How does a small helical protein grip a surface whose chemistry changes every few residues? The site on TsaE, a bacterial protein involved in making the tRNA modification threonylcarbamoyladenosine, combines a glycine-rich loop, exposed greasy side chains and scattered charges. Each calls for a different kind of partner, and a 90-residue minibinder has to supply them from one fold.

The target sequence: MNTRVFESFSDKETFDIAFRIANNLKAKTGSVVVCLDGDLGVGKTVFAKGFGAGLGIKRDIVSPTFNIVKSYEGDKRLHHFDVYRISDISELDEIGFDEFIYDDAIVLIEWSKLIEEALPTNIIRVFISKDLEKGFDYRKIAVEGIDDEDFGN

The starting binder: HRKMTRAEFLAMIRAEAEEIAREHGAPELIGYTMRLVEAELDKNVAEYKKALKELLAYLEGLAPLHQRMFHKVMDKIQGEVNEYLKRQAQ

In silico complex, binder last:
């Protein structure tokens, strides 16, 4: 399991890092599941927007808070989940969660720890954190579960 | 020309925090929100850390859904702070 760390000093840099990650994942066949989490007030939405842009999605990416999931078409299909409202994991069965998770698509999940037991074992985890000693705009973006070969190393 | 003043921005943030606090019966969030935003505008790391620690402790006493709701609110507020600061630099 590899962890790669990116440093960002602005919303634009966070967007660009997310763009690069998504663009490199487009070449993968089958389902790719990316879990996105972070510190309070870290700016997960900026990451999500850059991620969608990296998949060639022209629509603005917004968290699907009420409907749990929203899907987008681009160079690769995106299923964007935000499960923060889930009180019972059985709600996932009602929307056919497994059909999304095993689709030939990229799946981006916010608040995934609420549904940990429903996740496949081979996932990418993104955690965005602050370090105030490096400035209020600083973000550390830690990415777990990617292959270094996916980024041309 | 049309740059919002610090006072106008803080008034806007306070109004948003007041509405959210009213909707969810959580008046303490107004104070924490204002402390965090003001500390960031003033680049006061020590006050920011103190306010954040107190907010996180307060959130632990709330129902889990309310804790998660406030995470989403603070993401929204942070986006507004970032946009305000970006415009002040132009």
């Amino acid at each position: 399991m590899n962890t790669r760390v990116f440093e960002s000093f602005s919303d634009k840099e966070t967007f660009d890092i997310a763009f690069r990650i998504a663009n490199n994942l487009k070449a993968k066949t089958g389902s790719v599941v990316v879990c996105l989490d972070g510190d309070l007030g870290v700016g997960k939405t900026v990451f999500a927007k850059g991620f969608g842009a990296g998949l060639g999605i022209k629509r603005d990416i917004v968290s699907p808070t009420f409907n749990i999931v929203k899907s987008y078409e681009g160079d690769k299909r995106l299923h964007h989940f935000d499960v923060y409202r889930i009180s019972d994991i059985s709600e996932l069965d009602e929307i056919g969660f497994d059909e999304f998770i095993y689709d030939d698509a990229i799946v981006l999940i916010e608040w995934s720890k609420l549904i940990e037991e429903a996740l496949p074992t081979n996932i990418i985890r993104v955690f965005i954190s602050k370090d105030l000693e490096k400035g209020f705009d600083y973000r550390k973006i830690a990415v777990e579960g990617i292959d270094d070969e996916d980024f041309g190393n | 020309h049309r740059k919002m003043t610090r006072a106008e921005f803080l008034a806007m943030i306070r109004a948003e925090a007041e509405e959210i606090a009213r909707e969810h019966g959580a008046p303490e969030l107004i104070g924490y929100t204002m402390r965090l935003v003001e500390a960031e505008l003033d680049k006061n790391v020590a006050e920011y850390k103190k306010a954040l620690k107190e907010l996180l402790a307060y959130l632990e006493g709330l129902a889990p859904l309310h804790q998660r709701m406030f995470h989403k609110v603070m993401d929204k507020i942070q986006g507004e702070v970032n946009e305000y600061l970006k415009r002040q630099a132009q």

All structures and binding effects here are computed, not measured, and may be mistaken. Each mutant is built on the running best and compared with it.

Q: What does Y48I, in the binder's third helix, do?

A: This mutant is expected to be a much weaker binder. Tyr48 hydrogen-bonds to the target's Lys130 and rests against its Leu132 and Phe136. Isoleucine keeps the greasy contacts but cannot make the hydrogen bond. The binder's Val45 also loses Phe136, among other small shifts.

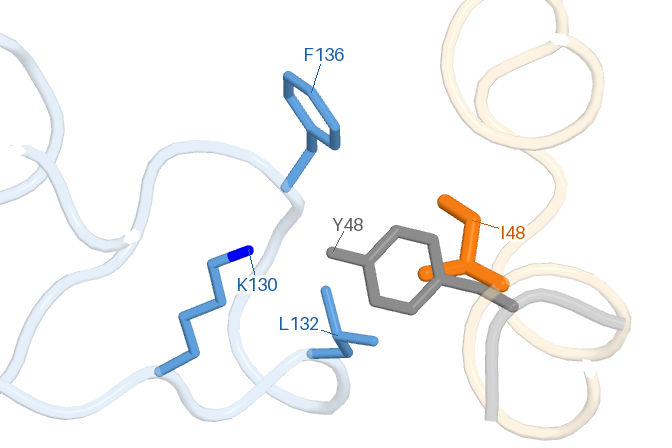
Y48I beside the target's Lys130, Leu132 and Phe136, with the old side chain gray, the new one orange and target residues blue. Here and below, any dashes link polar atoms that lie close in one sampled model; some don't hold up in repeat predictions, and the text doesn't count them.

Q: And leucine at the same position, Y48L?

A: Again, a much weaker binder is expected. Leucine also touches the target's Leu132 and Phe136 while giving up Lys130. Hydrophobic bulk alone seems insufficient, though these mutations cannot separate the value of tyrosine's hydroxyl from that of its ring.

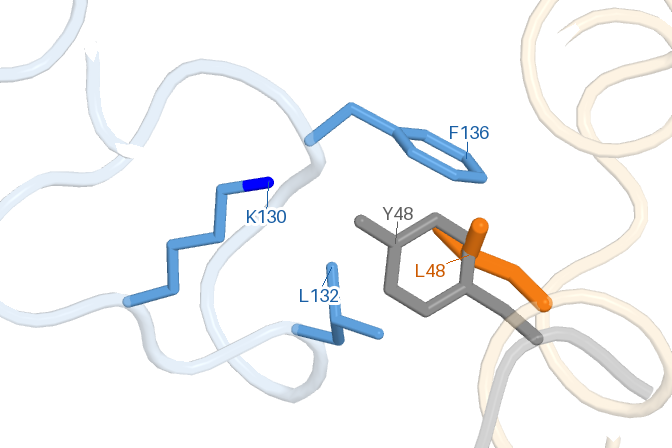
Y48L with the target's Lys130, Leu132 and Phe136.

Q: What about V45N, a turn earlier in that helix?

A: The mutant is expected to be a weaker binder. Both valine and asparagine lie against the target's Phe136, but a polar amide is probably a poorer neighbor for that ring.

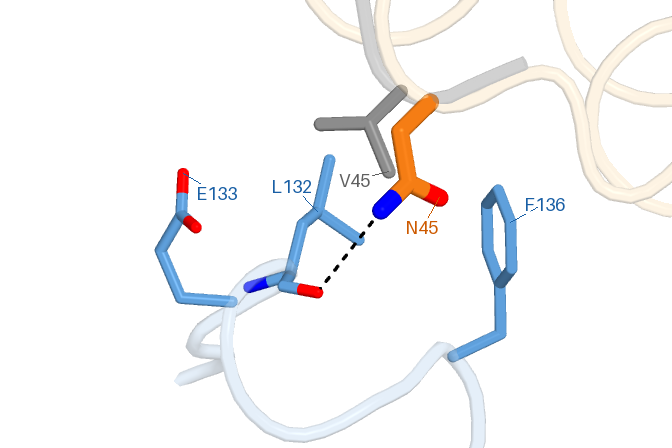
V45N with the target's Leu132, Glu133 and Phe136.

Q: How does Q78G, in the fourth helix, fare?

A: It is expected to bind more weakly. Gln78 sits against the target's Gly41 and hydrogen-bonds to its Lys130, whereas glycine makes no lasting contact. Glycine may also loosen the helix.

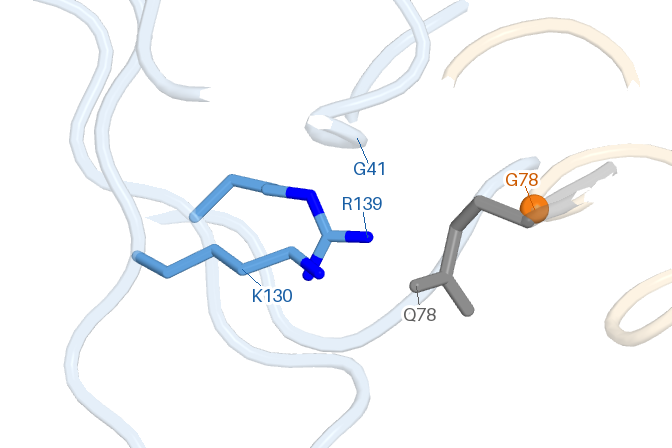
Q78G with the target's Gly41, Lys130 and Arg139.

Q: What comes of K43Y, in the loop before the third helix?

A: Predicted binding is about the same. Lysine and tyrosine each only graze the target's Phe136, so the new ring seems to find little to do. The starting design remains the running best.

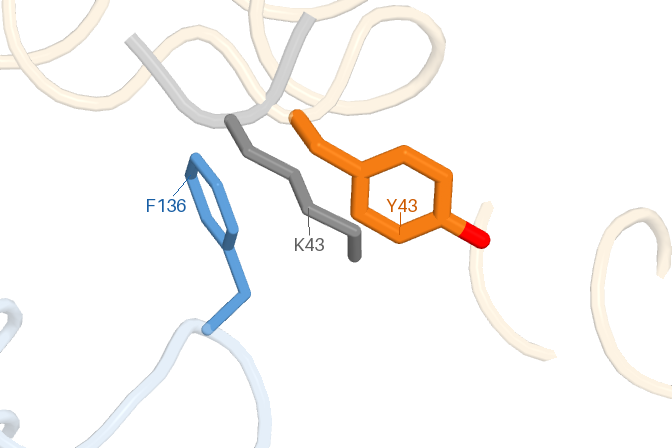
K43Y near the target's Phe136.

Q: Next door, what is the effect of N44L?

A: A much weaker binder is expected. Asn44 only brushes the target's Phe136, yet the leucine mutant has no reliably modelled placement on the target. Contacts do not explain this. Asparagine often caps the start of a helix, so it may help shape the binder.

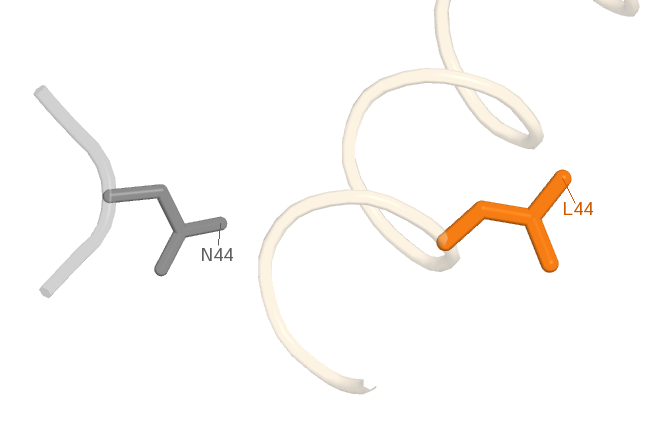
N44L laid onto the earlier design's pose, with no target residue near enough to draw.

Q: What happens with D75Q, in the fourth helix?

A: This one is expected to be a weaker binder. Asp75 accepts hydrogen bonds from the backbone of the target's Gly41, Val42 and Gly43. Glutamine gives these up, instead touching the target's Lys44 and hydrogen-bonding to its Thr45. A loop lined with backbone NH groups is a natural nest for an anion, and a neutral amide probably suits it less well.

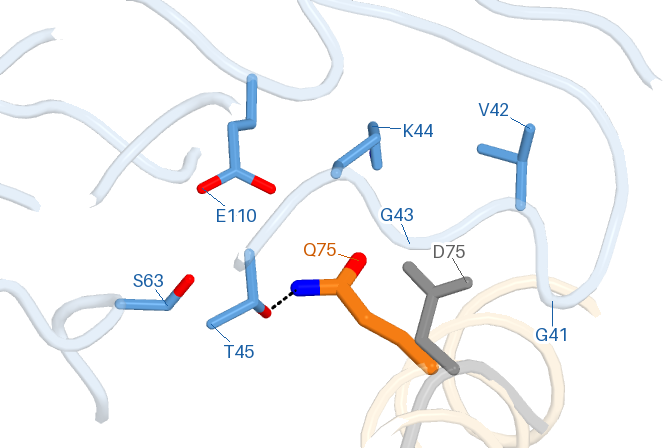
D75Q at the target loop running from Gly41 to Thr45.

Q: How about its neighbor, with M74I?

A: No real change in binding is expected. Methionine and isoleucine both lean on the target's Leu40, which appears to accept either hydrophobic shape. The mutation is not kept.

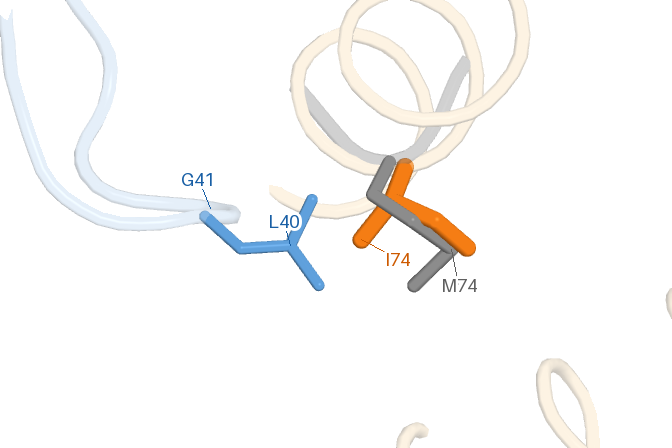
M74I with the target's Leu40 and Gly41.

Q: What if E40P, in the second helix, is combined with M74K?

A: The pair is expected to make a much weaker binder. Glu40 had touched the target's Phe136 and Met74 its Leu40, but now the complex cannot be modelled with confidence. Proline could disrupt the helix, and lysine brings charge to a greasy contact. Either or both could be responsible.

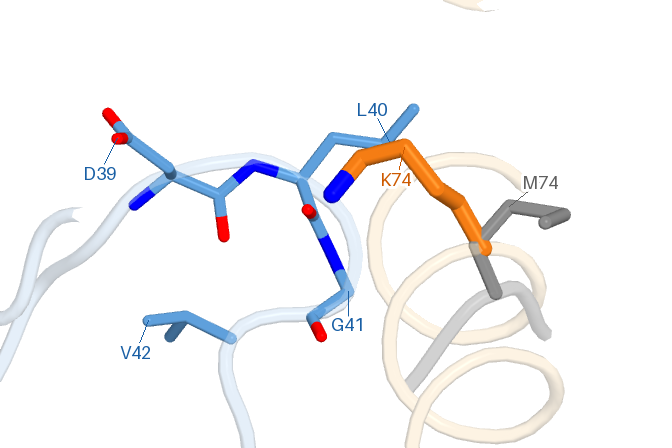
M74K laid onto the earlier design's pose, beside target residues Asp39 to Val42.

Q: What does E28P, earlier in the second helix, do?

A: It is expected to be a stronger binder and becomes the running best. Neither residue has a lasting contact with the target, and the binder's Asp75 even loses its hydrogen bond to the target's Gly41, so the interface offers no explanation. Proline can fit well at the start of a helix and may steady the fold.

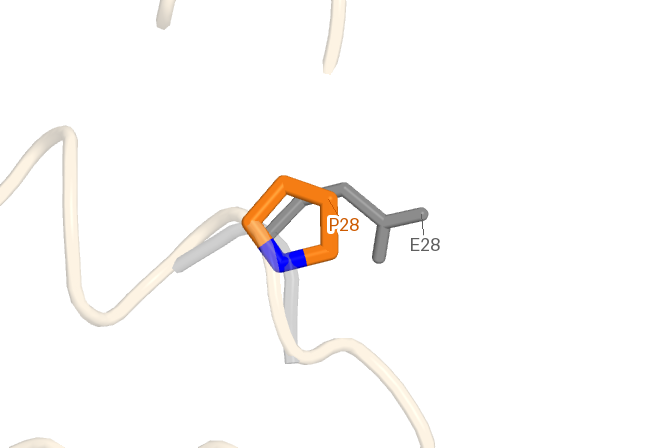
E28P, with no target residue near enough to draw.

Q: How do L52M, in the third helix, and H71Q, in the fourth, fare together?

A: The expectation is a weaker binder. Met52 settles against the target's Leu40, which Leu52 hardly reached, and Gln71 keeps histidine's contacts with the target's Leu40 and Trp111. The imidazole ring may fit there better than an amide, but neither mutation is tested alone.

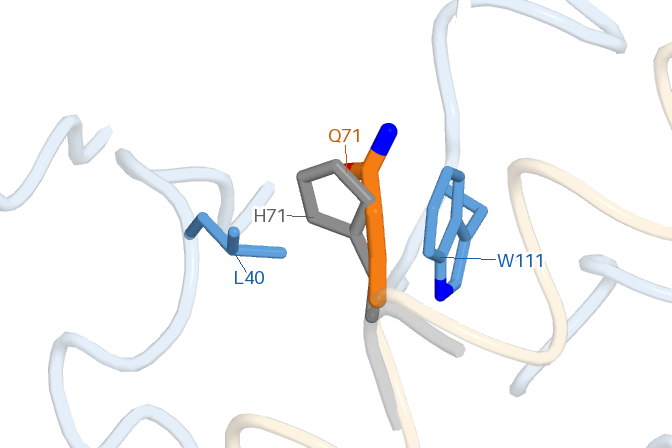
H71Q with the target's Leu40 and Trp111.

Q: What does Y48I do with Pro28 in place?

A: It is once more expected to be a much weaker binder. The hydrogen bond to the target's Lys130 disappears, and the binder's Val45 again loses the target's Phe136. The preference for tyrosine holds in both backgrounds.

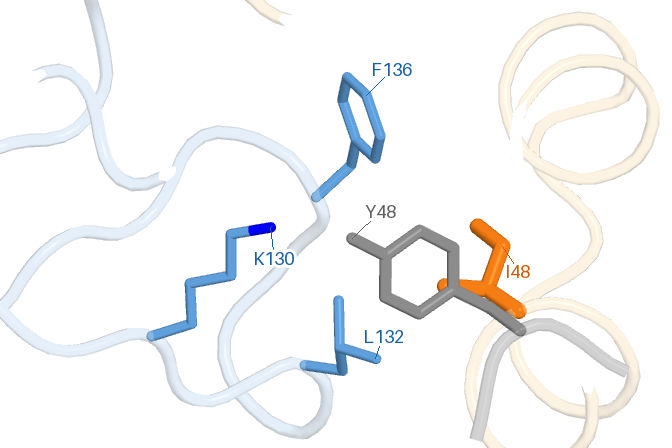
Y48I in the Pro28 design, with the target's Lys130, Leu132 and Phe136.

Q: What about F70L, in the fourth helix?

A: Binding is expected to be weaker. Phe70 just reaches the target's Leu40, and leucine falls short. The binder's Asp75 also trades a backbone hydrogen bond at the target's Gly43 for one at Gly41. These changes are small, so the ring may also matter for the binder's own packing.

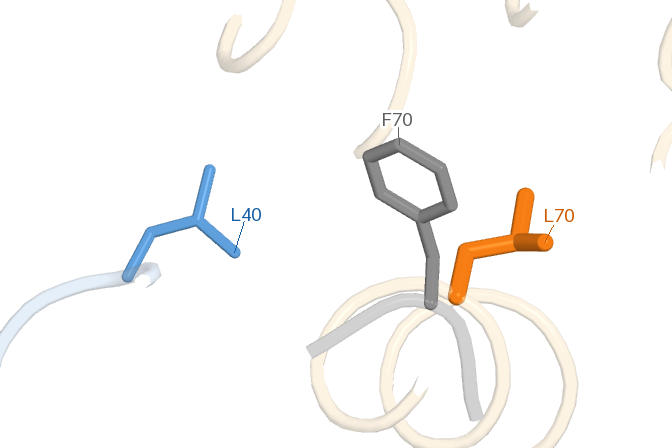
F70L near the target's Leu40.

Q: What follows from pairing N44R with K49I, in the third helix?

A: This mutant is expected to be a much weaker binder. Lys49 had lain against the target's Leu132 and formed a salt bridge with its Glu133, which isoleucine cannot do. As with N44L, Asn44 is gone and no dependable binding position emerges. The effects of the two mutations cannot be separated.

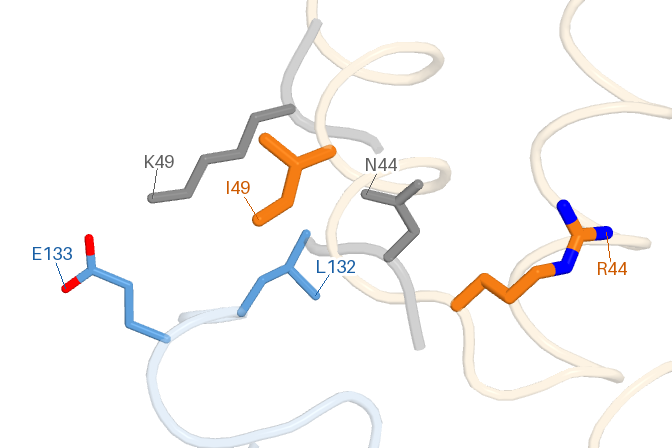
K49I and N44R, with the target's Leu132 and Glu133.

Q: And L85K, near the end of the fourth helix?

A: A stronger binder is expected, and Lys85 joins Pro28 in the running best. Leucine had no persistent target contact, while lysine forms a salt bridge with the target's Asp137. That new charge pair is the likely source of the gain.

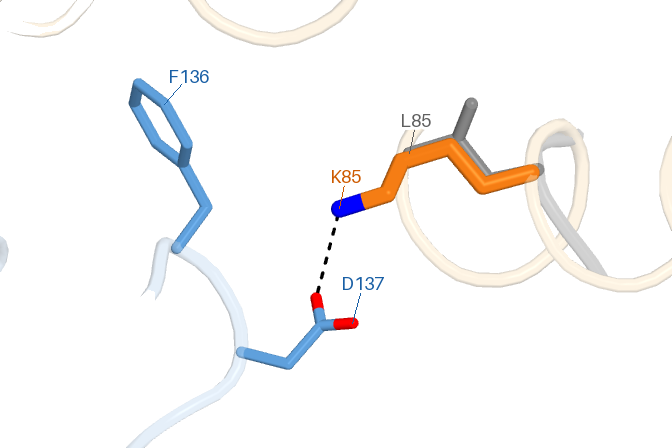
L85K with the target's Phe136 and Asp137.

Q: What happens when H24T, in the first helix, accompanies D75E?

A: The mutant is expected to be a stronger binder, and both mutations are carried forward. Position 24 stays clear of the target. In the running best, Asp75 hydrogen-bonds to the backbone of the target's Gly43, Lys44 and Thr45, and to the Thr45 side chain. Glutamate gives up that side-chain bond but adds the backbone of Val42 and touches Gly41. Its extra reach plausibly seats the charge better, although Thr24 may contribute.

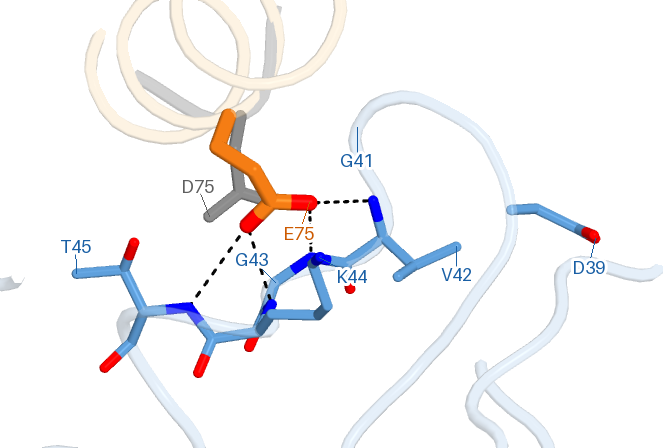
D75E at the target loop spanning Asp39 to Thr45.

Q: What does E40T together with E75D do?

A: It is expected to give a weaker binder. Threonine keeps the contact with the target's Phe136 and removes a negative charge near its Asp137. Aspartate loses the target's Gly41 and the backbone bond to Val42. This fits a preference for glutamate at 75, without isolating it.

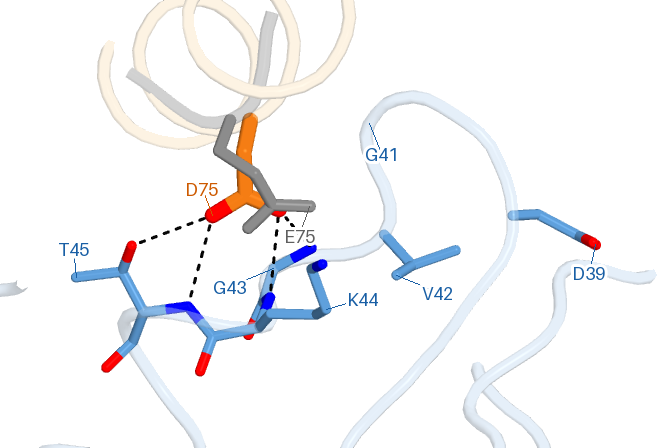
E75D at the target loop spanning Asp39 to Thr45.

Q: What about E40L on its own?

A: The mutant is expected to be a weaker binder. Leucine still touches the target's Phe136 and ends the apparent repulsion with its Asp137, so the contacts do not account for the result. Glu40 may have a role within the binder.

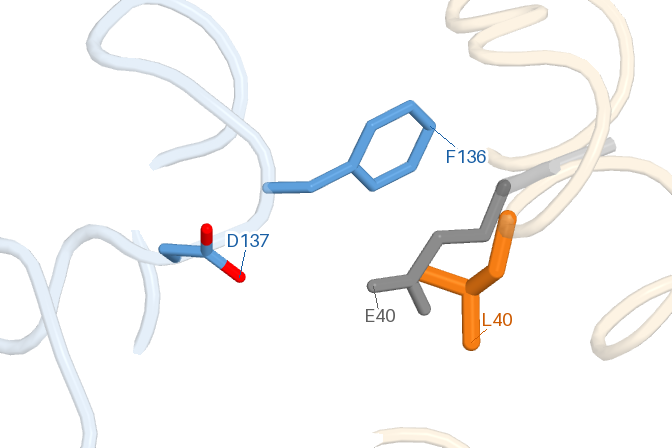
E40L with the target's Phe136 and Asp137.

The best design overall carries H24T, E28P, D75E and L85K. It is expected to be a much stronger binder than the start, and its interface is modelled with confidence.

Its sequence: HRKMTRAEFLAMIRAEAEEIARETGAPPLIGYTMRLVEAELDKNVAEYKKALKELLAYLEGLAPLHQRMFHKVMEKIQGEVNEYKKRQAQ

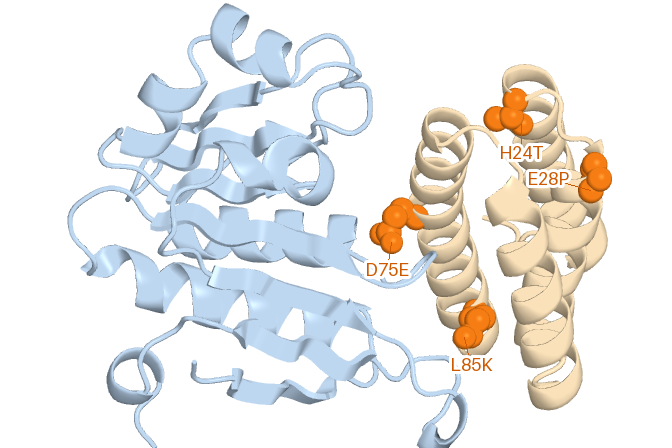
The final complex, with the target pale blue, the binder pale orange and the side chains that differ from the start as orange spheres.

So what does this target want? The predictions favor a carboxylate at binder position 75, probably glutamate, in the target's loop from Gly41 to Thr45. They favor tyrosine at 48 to span the target's Lys130, Leu132 and Phe136, nonpolar valine at 45, and lysine at 85 opposite the target's Asp137. The target's Leu40 accepts methionine or isoleucine at 74, and the best design keeps Phe70, His71 and Gln78 nearby. The binder's Lys49, Arg68, Lys72 and Asn82 also hold polar contacts, with the target's Glu133, Tyr84, Asp82 and Asp11 respectively, though none is tested alone.

The predictions argue against isoleucine or leucine at 48, an amide at 45 or 75, and glycine at 78. They also favor keeping Glu40 and Asn44 and adopting Pro28, preferences that target contacts alone would not reveal.